# Nanobody variants against a DUF2442 domain-containing protein

The target is a DUF2442 domain-containing protein from Pseudomonas viridiflava.

Target sequence: MDSITEQDIAKAEGRMNERLKTGPYAVEAHYDRRVSRIIIVLNSGVELAIPPGSVEGLSDVRPDQLDNIEVSPSGLGLHFPELDADLYVPALLEGVLGSHSWMARQLGTKGGA

Starting nanobody, numbered sequentially along the chain: EVQVVESGGGLVQPGGSLRLSCAASGFTFGDNDVTLGWYRQAPGNQHERVAIIGFYGSTKYPDSVKGRFTISRDNAKNTGYLQMNSLKSEDTAVYYCAAKDGLSASTTYWGQGTQVTVSS

Predicted starting complex, target first:
Amino acid sequence: MDSITEQDIAKAEGRMNERLKTGPYAVEAHYDRRVSRIIIVLNSGVELAIPPGSVEGLSDVRPDQLDNIEVSPSGLGLHFPELDADLYVPALLEGVLGSHSWMARQLGTKGGA
Amino acid sequence: EVQVVESGGGLVQPGGSLRLSCAASGFTFGDNDVTLGWYRQAPGNQHERVAIIGFYGSTKYPDSVKGRFTISRDNAKNTGYLQMNSLKSEDTAVYYCAAKDGLSASTTYWGQGTQVTVSS
């Protein structure tokens, strides 16, 4: 039996993480300046396109602060190196883009609440 | 029980150095997709991020500390570090370690804070 390596540990953890996931996860993310959208590519091939202005903490940022988005190893987290902001992909898929009060303002503005 | 604990704060003269440590328990940096940051808060101010290190070792610093502060992490020891050099009086603050767990919804674990005082 070979000694347990970091690669072996990562493989076992990856299997557990995938078993714990009940939905899609990100494999790539970037800011597309041409459409002013954060693009998130899921493992299914589906792409989410999220305007930064819809996301709490991202509504008043410069485009260069959205560069170099890091997708976590599990694909559930997005890290913005230039900002004090991290996003959780399962929440984005549920339409949760901020705190309860933030969401109430967004839905009321767009949905005529 | 998940927690992070800071150490290494203290009183130092201007131009001096301190090294802060952030030891995590109850989760691991490698297993939990951790992003690690150091924040500081002076009286009357909101938290200011002074360093962050991403999933793959990338780092970022604001201009106020760039070139003087260095964040690092040692996943094998489950510990993060902030090396602070050329300290100035305006660096006086409570410093907090924050570990963002990437496998749970927006969970950030904060340490208790450690006081850094830069004074003649």

All structures and binding outcomes here are computed predictions, not measurements.

## Aspartate 31 to alanine and glycine 54 to tyrosine

Mutating the binder's aspartate 31 to alanine and glycine 54 to tyrosine puts this candidate far behind the starting baseline in the prediction. Asp31, in CDR1, has no lasting contact, while Gly54, in CDR2, just grazes the target's Glu70 and His79. The candidate cannot be placed reliably on the target. Tyrosine may be too bulky for the space around the glycine, although the pair does not separate the two effects.

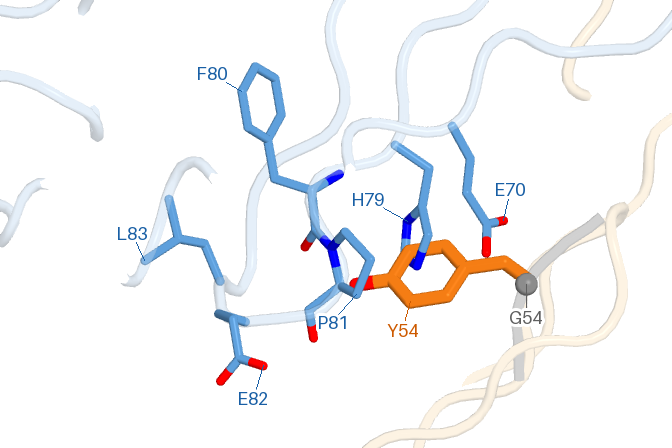
Glycine 54 to tyrosine overlaid on the baseline pose, with the old residue gray, the new one orange and target residues, including Glu70 and His79, blue. In every panel, a dashed line is a polar contact in that particular model; the text follows the consensus of the predictions, so the two can differ.

## Aspartate 33 to leucine

With aspartate 33 to leucine, in CDR1, the candidate comes out far behind. Asp33 hydrogen bonds to the target's Ser72 and Ser74, including the backbone of Ser74, and rests against Pro73 between them. Leucine has a similar branched shape but no side-chain oxygens to accept these bonds, which probably explains why no convincing binding mode emerges.

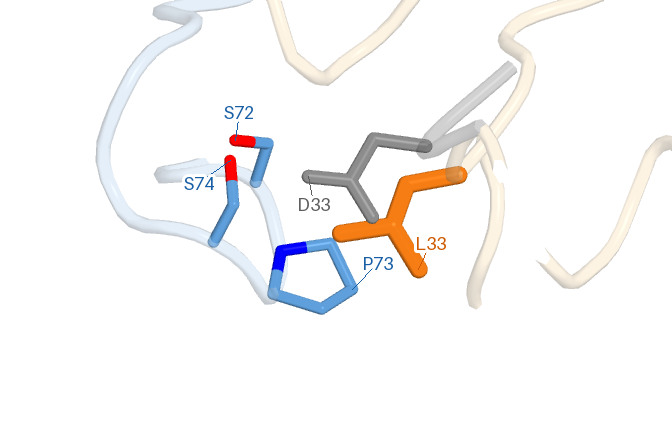
Aspartate 33 to leucine, overlaid on the baseline pose beside target Ser72, Pro73 and Ser74.

## Threonine 35 to lysine and leucine 103 to tyrosine

The prediction places threonine 35 to lysine, paired with leucine 103 to tyrosine, behind the baseline. Thr35, in CDR1, lies against the target's His79, while Leu103, in CDR3, only brushes target Asn17, Ser74, Leu76 and Tyr88. Both replacements are larger, and one adds a charge. The candidate's position is uncertain, so its contacts cannot tell us which mutation is responsible.

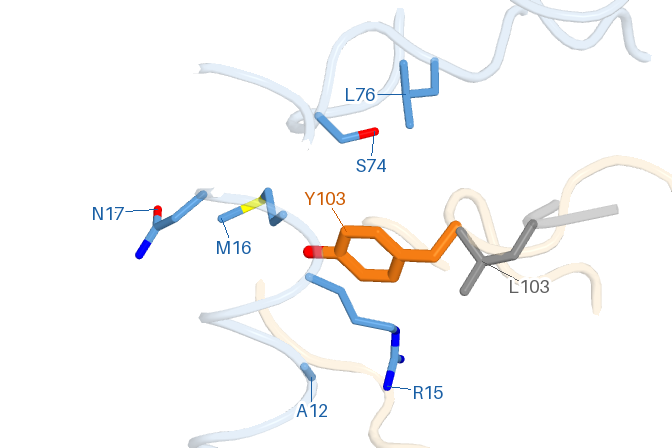
Leucine 103 to tyrosine, with target residues including Asn17, Ser74 and Leu76.

## Aspartate 33 to glutamate

Changing aspartate 33 to glutamate leaves the candidate far behind in the prediction. The negative charge stays, but an extra methylene extends the carboxylate that bonded to the target's Ser72 and Ser74, and no dependable pose results. Together with the leucine result, this suggests that the target loop needs both the polar group and a particular reach.

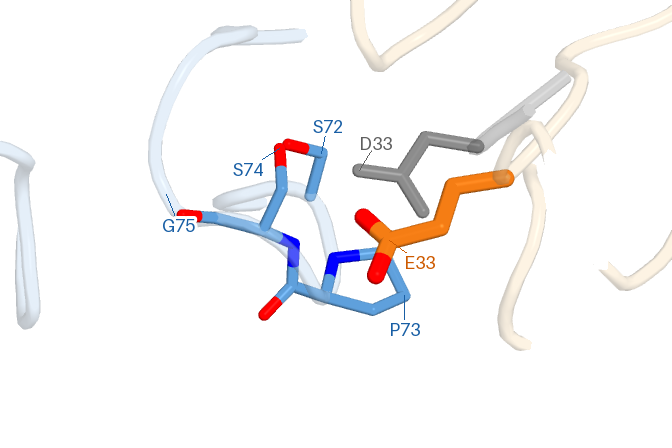
Aspartate 33 to glutamate, superimposed on the baseline pose near target Ser72 through Gly75.

## Serine 104 to arginine and alanine 105 to glycine

Two CDR3 mutations, serine 104 to arginine and alanine 105 to glycine, together come out ahead. Beforehand, Ser104 skims the target's Tyr88 and Ala105 packs against it. Afterwards, Arg104 has no consistent partner and Gly105 only grazes that ring. These contacts do not explain the gain, and neither mutation can be credited alone. Both carry forward into the new baseline.

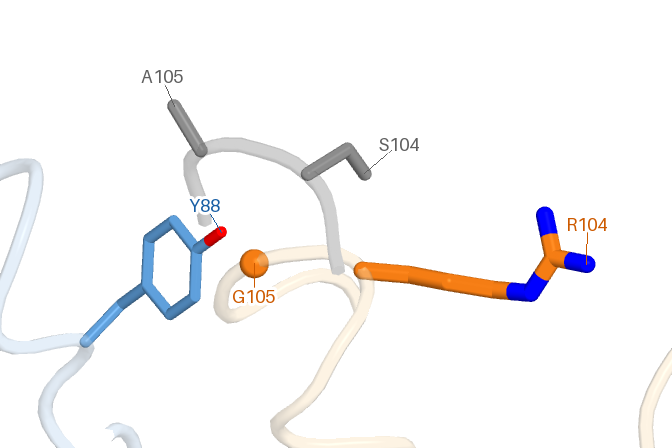
Serine 104 to arginine and alanine 105 to glycine, beside target Tyr88.

## Lysine 60 to isoleucine

The candidate with lysine 60 to isoleucine, in CDR2, falls far behind in the prediction. Lys60 lies along the target's Pro81 and Glu82 and forms a salt bridge with the glutamate. Isoleucine keeps only the proline contact.

The binder also shifts: its Tyr39 stops packing against target Asp84, its Arg49 loses a hydrogen bond to the backbone of target Leu83, and its Ile52 leaves target His79. The salt bridge thus appears to hold a wider stretch of the interface in register.

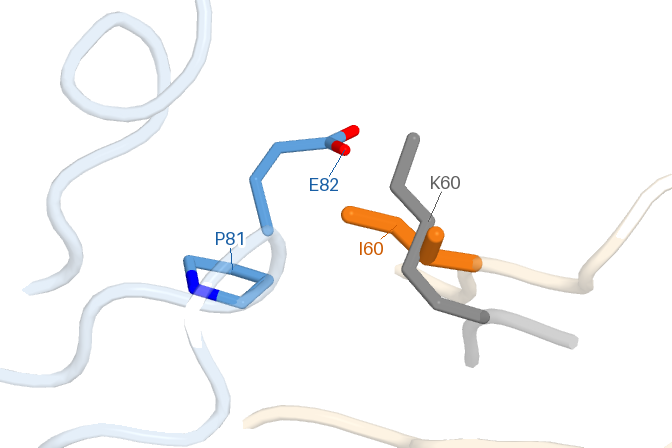
Lysine 60 to isoleucine, with target Pro81 and Glu82.

## Phenylalanine 55 to histidine

Mutating phenylalanine 55 to histidine sends the candidate far behind the baseline. This CDR2 phenylalanine spreads over the target's Glu70, Val71, Ser72, Pro73, Gly77 and His79, and its backbone hydrogen bonds to Glu70. With histidine, the complex has no well-defined arrangement. A smaller, more polar ring is probably a poor cover for so broad a patch.

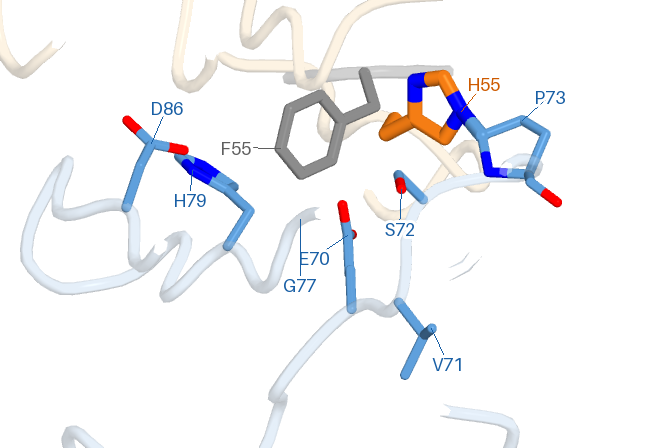
Phenylalanine 55 to histidine, among target residues including Glu70, Pro73 and His79.

## Phenylalanine 55 to aspartate

Phenylalanine 55 to aspartate comes out far behind too, without a trustworthy pose. The mutation removes the binder's ring entirely and would bring a negative charge near the target's Glu70. Lost packing fits both replacements at this position, and charge repulsion may add to the cost here.

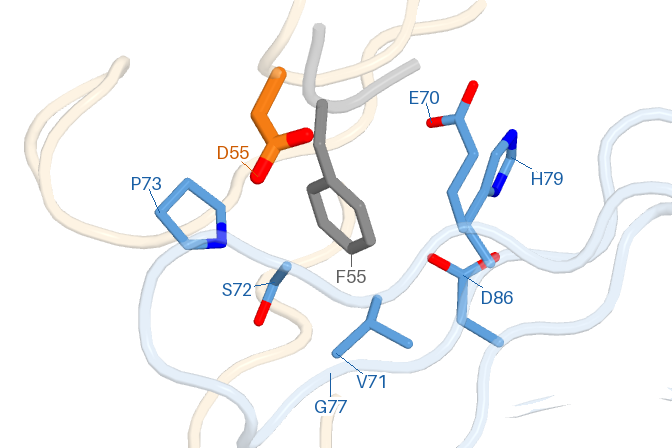
Phenylalanine 55 to aspartate, overlaid on the baseline pose near target Glu70, His79 and Asp86.

## Threonine 35 to lysine

On its own, threonine 35 to lysine lands far behind in the prediction. In this baseline, Thr35 touches the target's His79 and hydrogen bonds to its Asp86. Lysine could in principle pair with that aspartate, yet the candidate finds no reliable placement. The likely difficulty is fitting a long chain where a short one already reaches the target. This mutation may also account for the earlier setback alongside Tyr103.

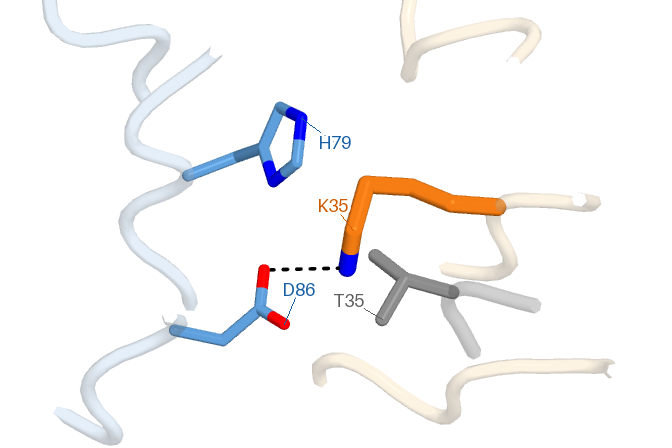
Threonine 35 to lysine, with target His79 and Asp86.

## Glycine 102 to phenylalanine

Glycine 102 to phenylalanine, in CDR3, comes out ahead in the prediction. Glycine scarcely reaches the target's Leu76 and Tyr88, whereas the new ring packs against both, as well as Gly77 and Asp86. Elsewhere, the binder's Asn32 meets target Pro73 and its Ser106 meets target Tyr88, although its Lys100 gives up packing against Asp86. Filling an underused surface plausibly provides the gain. Phe102 joins Arg104 and Gly105 in the baseline.

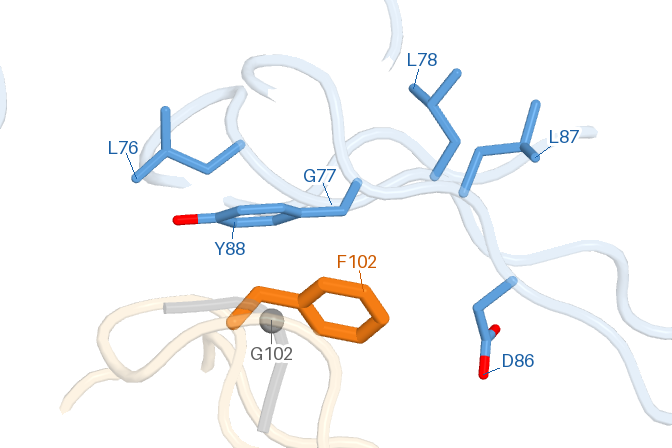
Glycine 102 to phenylalanine, with target residues including Leu76, Gly77, Asp86 and Tyr88.

## Aspartate 31 to asparagine and lysine 100 to arginine

Combining aspartate 31 to asparagine with lysine 100 to arginine leaves the prediction about level. Either residue at binder position 31 merely brushes target Pro73. In CDR3, Lys100 forms a salt bridge with target Asp86, while arginine instead packs against that residue and bonds to its backbone. The binder's Thr35 also gains a hydrogen bond to Asp86. This looks like an even exchange, and neither mutation is kept.

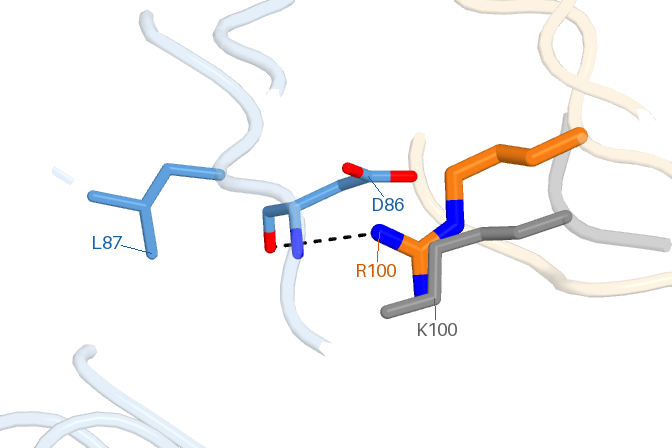
Lysine 100 to arginine, beside target Asp86 and Leu87.

## Glycine 105 to glutamate

The candidate carrying glycine 105 to glutamate roughly ties with the baseline. Glutamate lies against the target's Tyr88, which glycine hardly contacts. However, the binder's framework residues Tyr39 and Arg49 lose their hydrogen bonds to target Asp84 and Leu83, and its Lys60 comes away from target Pro81. The local gain may be offset by those losses. Gly105 stays.

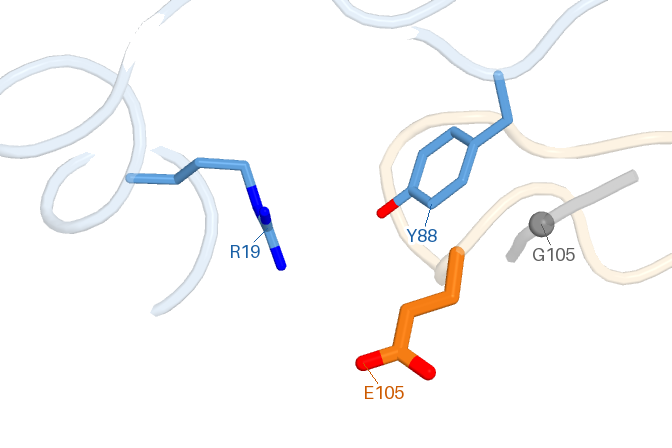
Glycine 105 to glutamate, with target Arg19 and Tyr88.

## Tyrosine 56 to glycine and serine 58 to threonine

In CDR2, tyrosine 56 to glycine plus serine 58 to threonine comes out behind. Tyr56 covers the target's Glu70, Val71 and Pro73 and hydrogen bonds to the Val71 backbone. Glycine retains only a faint contact with Glu70, and the binder's Asn32 also loses touch with Pro73. Since Thr58 preserves serine's hydrogen bond to Glu70, the missing tyrosine is the likelier cause, though this candidate does not isolate it.

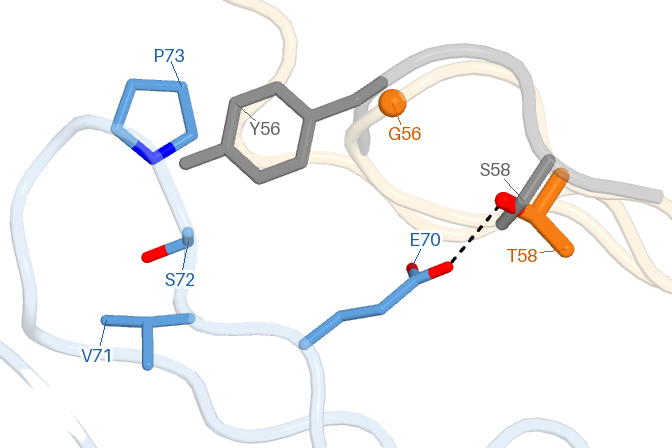
Tyrosine 56 to glycine and serine 58 to threonine, along target Glu70 through Pro73.

## Glycine 54 to alanine and phenylalanine 102 to glycine

The prediction puts glycine 54 to alanine, with phenylalanine 102 to glycine, far behind. The ring that covered target Leu76 and Tyr88 is gone, and the binder has no dependable pose. Yet the previous baseline had a defined pose with Gly102, and this candidate differs from it only by Ala54. That comparison suggests that even a methyl group is unwelcome near target Glu70 and His79, or that CDR2 needs glycine's backbone freedom.

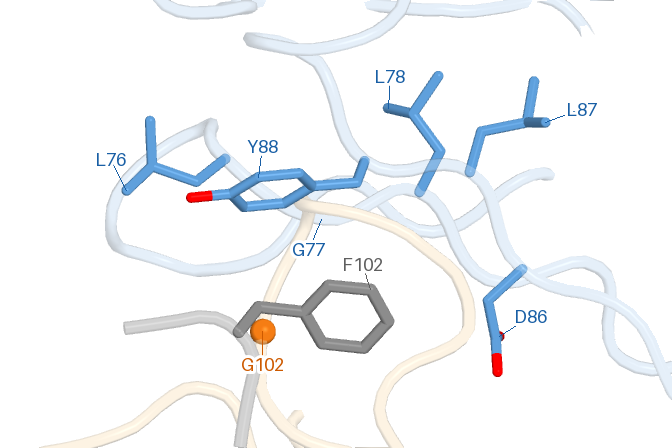
Phenylalanine 102 to glycine, superimposed on the baseline pose near target Leu76, Gly77, Asp86 and Tyr88.

## Phenylalanine 102 to serine

With phenylalanine 102 to serine, the candidate comes out about even. Serine trades the ring's packing for a hydrogen bond to the target's Ser72. The binder's Thr35 gains a hydrogen bond to target Asp86 and its Lys100 packs there again, while its Ser106 leaves target Tyr88. An aromatic ring therefore seems optional, since a small polar side chain can serve in a different way. The baseline retains Phe102.

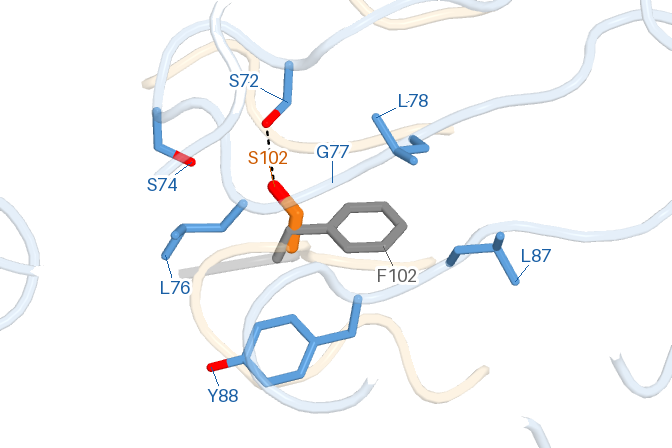
Phenylalanine 102 to serine, with target residues including Ser72, Leu76 and Tyr88.

## Serine 58 to leucine and serine 106 to leucine

Serine 58 to leucine and serine 106 to leucine together make little difference to the prediction. Leu58 replaces a hydrogen bond to target Glu70 with packing against Glu70 and Pro81. Leu106, in CDR3, extends beyond target Tyr88 to Asp86 and Leu87.

Neighbouring contacts rearrange: among other changes, the binder's Phe102 reaches target His79, while its Phe55 leaves target Gly77 and its Tyr56 stops packing against target Val71. The added hydrophobic surface brings no net advantage, and both serines stay.

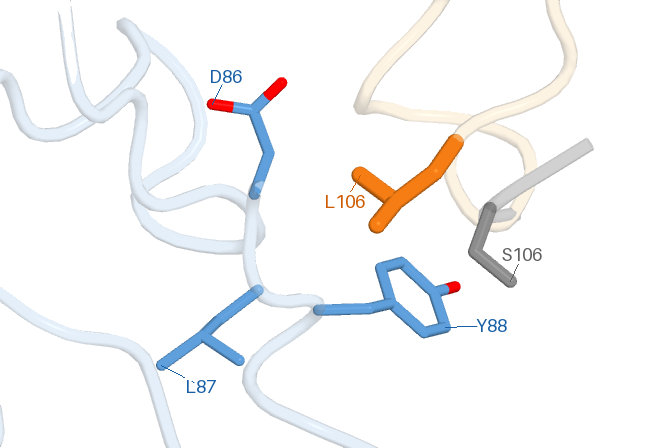
Serine 106 to leucine, beside target Asp86, Leu87 and Tyr88.

## Tyrosine 56 to isoleucine

Mutating tyrosine 56 to isoleucine drops the candidate behind the baseline. Isoleucine still meets the target's Glu70, but loses the packing against Val71 and Pro73 and the bond to the Val71 backbone. Farther away, the binder's Tyr39 and Arg49 lose their hydrogen bonds, and its Lys60 leaves target Pro81. As with glycine here, the result suggests that tyrosine's reach and hydrogen bonding are useful.

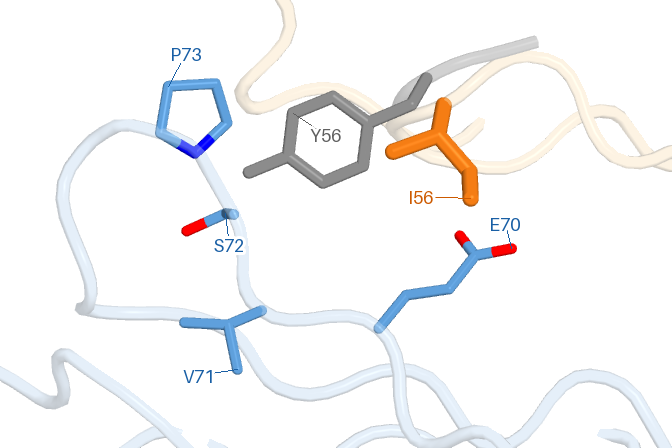
Tyrosine 56 to isoleucine, with target Glu70, Val71, Ser72 and Pro73.

## Threonine 35 to asparagine and serine 106 to phenylalanine

A candidate with threonine 35 to asparagine and serine 106 to phenylalanine comes out behind in the prediction. Asn35 hydrogen bonds to target His79 and Asp86, where threonine simply rests against His79. Phe106 spans target Asp86, Leu87 and Tyr88, and the binder's Lys100 gains packing against Asp86. Against this, its Lys60 loses target Pro81 and its Phe102 loses target Leu76. The contacts do not clearly explain the decline, and neither mutation can be singled out.

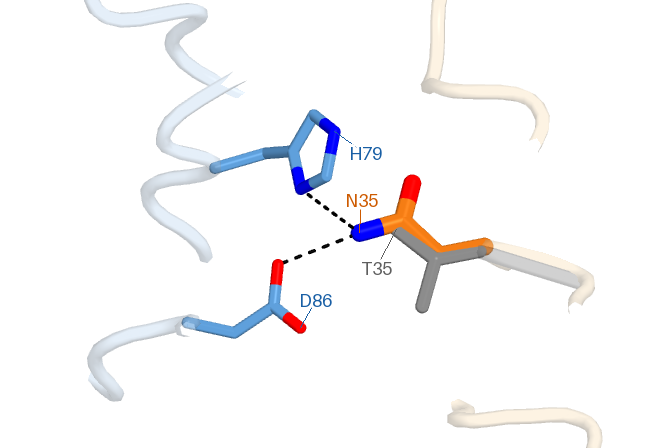
Threonine 35 to asparagine near target His79 and Asp86, with the baseline binder overlaid on the candidate's pose.

## The resulting design and what the target favors

The best design overall carries glycine 102 to phenylalanine, serine 104 to arginine and alanine 105 to glycine. It comes out far ahead of the start in the prediction, with moderate confidence in its modelled interface.

Final sequence: EVQVVESGGGLVQPGGSLRLSCAASGFTFGDNDVTLGWYRQAPGNQHERVAIIGFYGSTKYPDSVKGRFTISRDNAKNTGYLQMNSLKSEDTAVYYCAAKDFLRGSTTYWGQGTQVTVSS

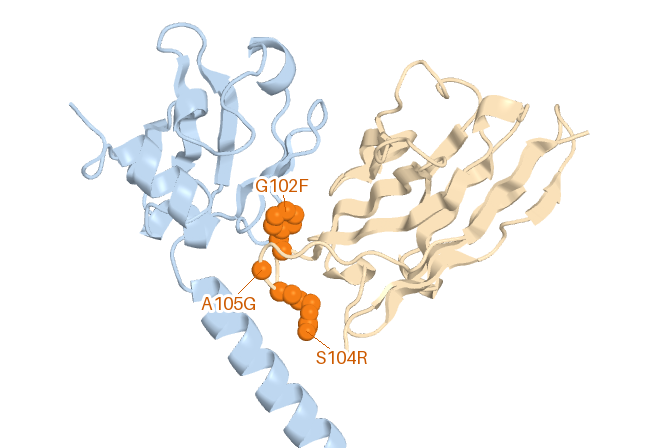
The whole final complex, with the target pale blue, the binder pale orange and the side chains that differ from the start as orange spheres.

The predictions favor a binder that meets the target's Glu70 to Ser74 loop with a short carboxylate at position 33, a broad nonpolar ring at 55 and a tyrosine at 56. They also favor glycine at 54 and a compact threonine at 35, facing target His79. Lysine at binder position 60 pairs with target Glu82 and appears to steady the framework contacts of Tyr39 and Arg49 around target Asp84.

CDR3 has more latitude. Phenylalanine and serine fare similarly at 102, lysine or arginine at 100 appears able to meet target Asp86, and Arg104 with Gly105 is favored as a pair. The predictions argue against enlarging position 54, putting lysine at 35, lengthening or removing the carboxylate at 33, replacing the aromatics at 55 and 56 with smaller residues, and exchanging the charge at 60 for a hydrophobic side chain.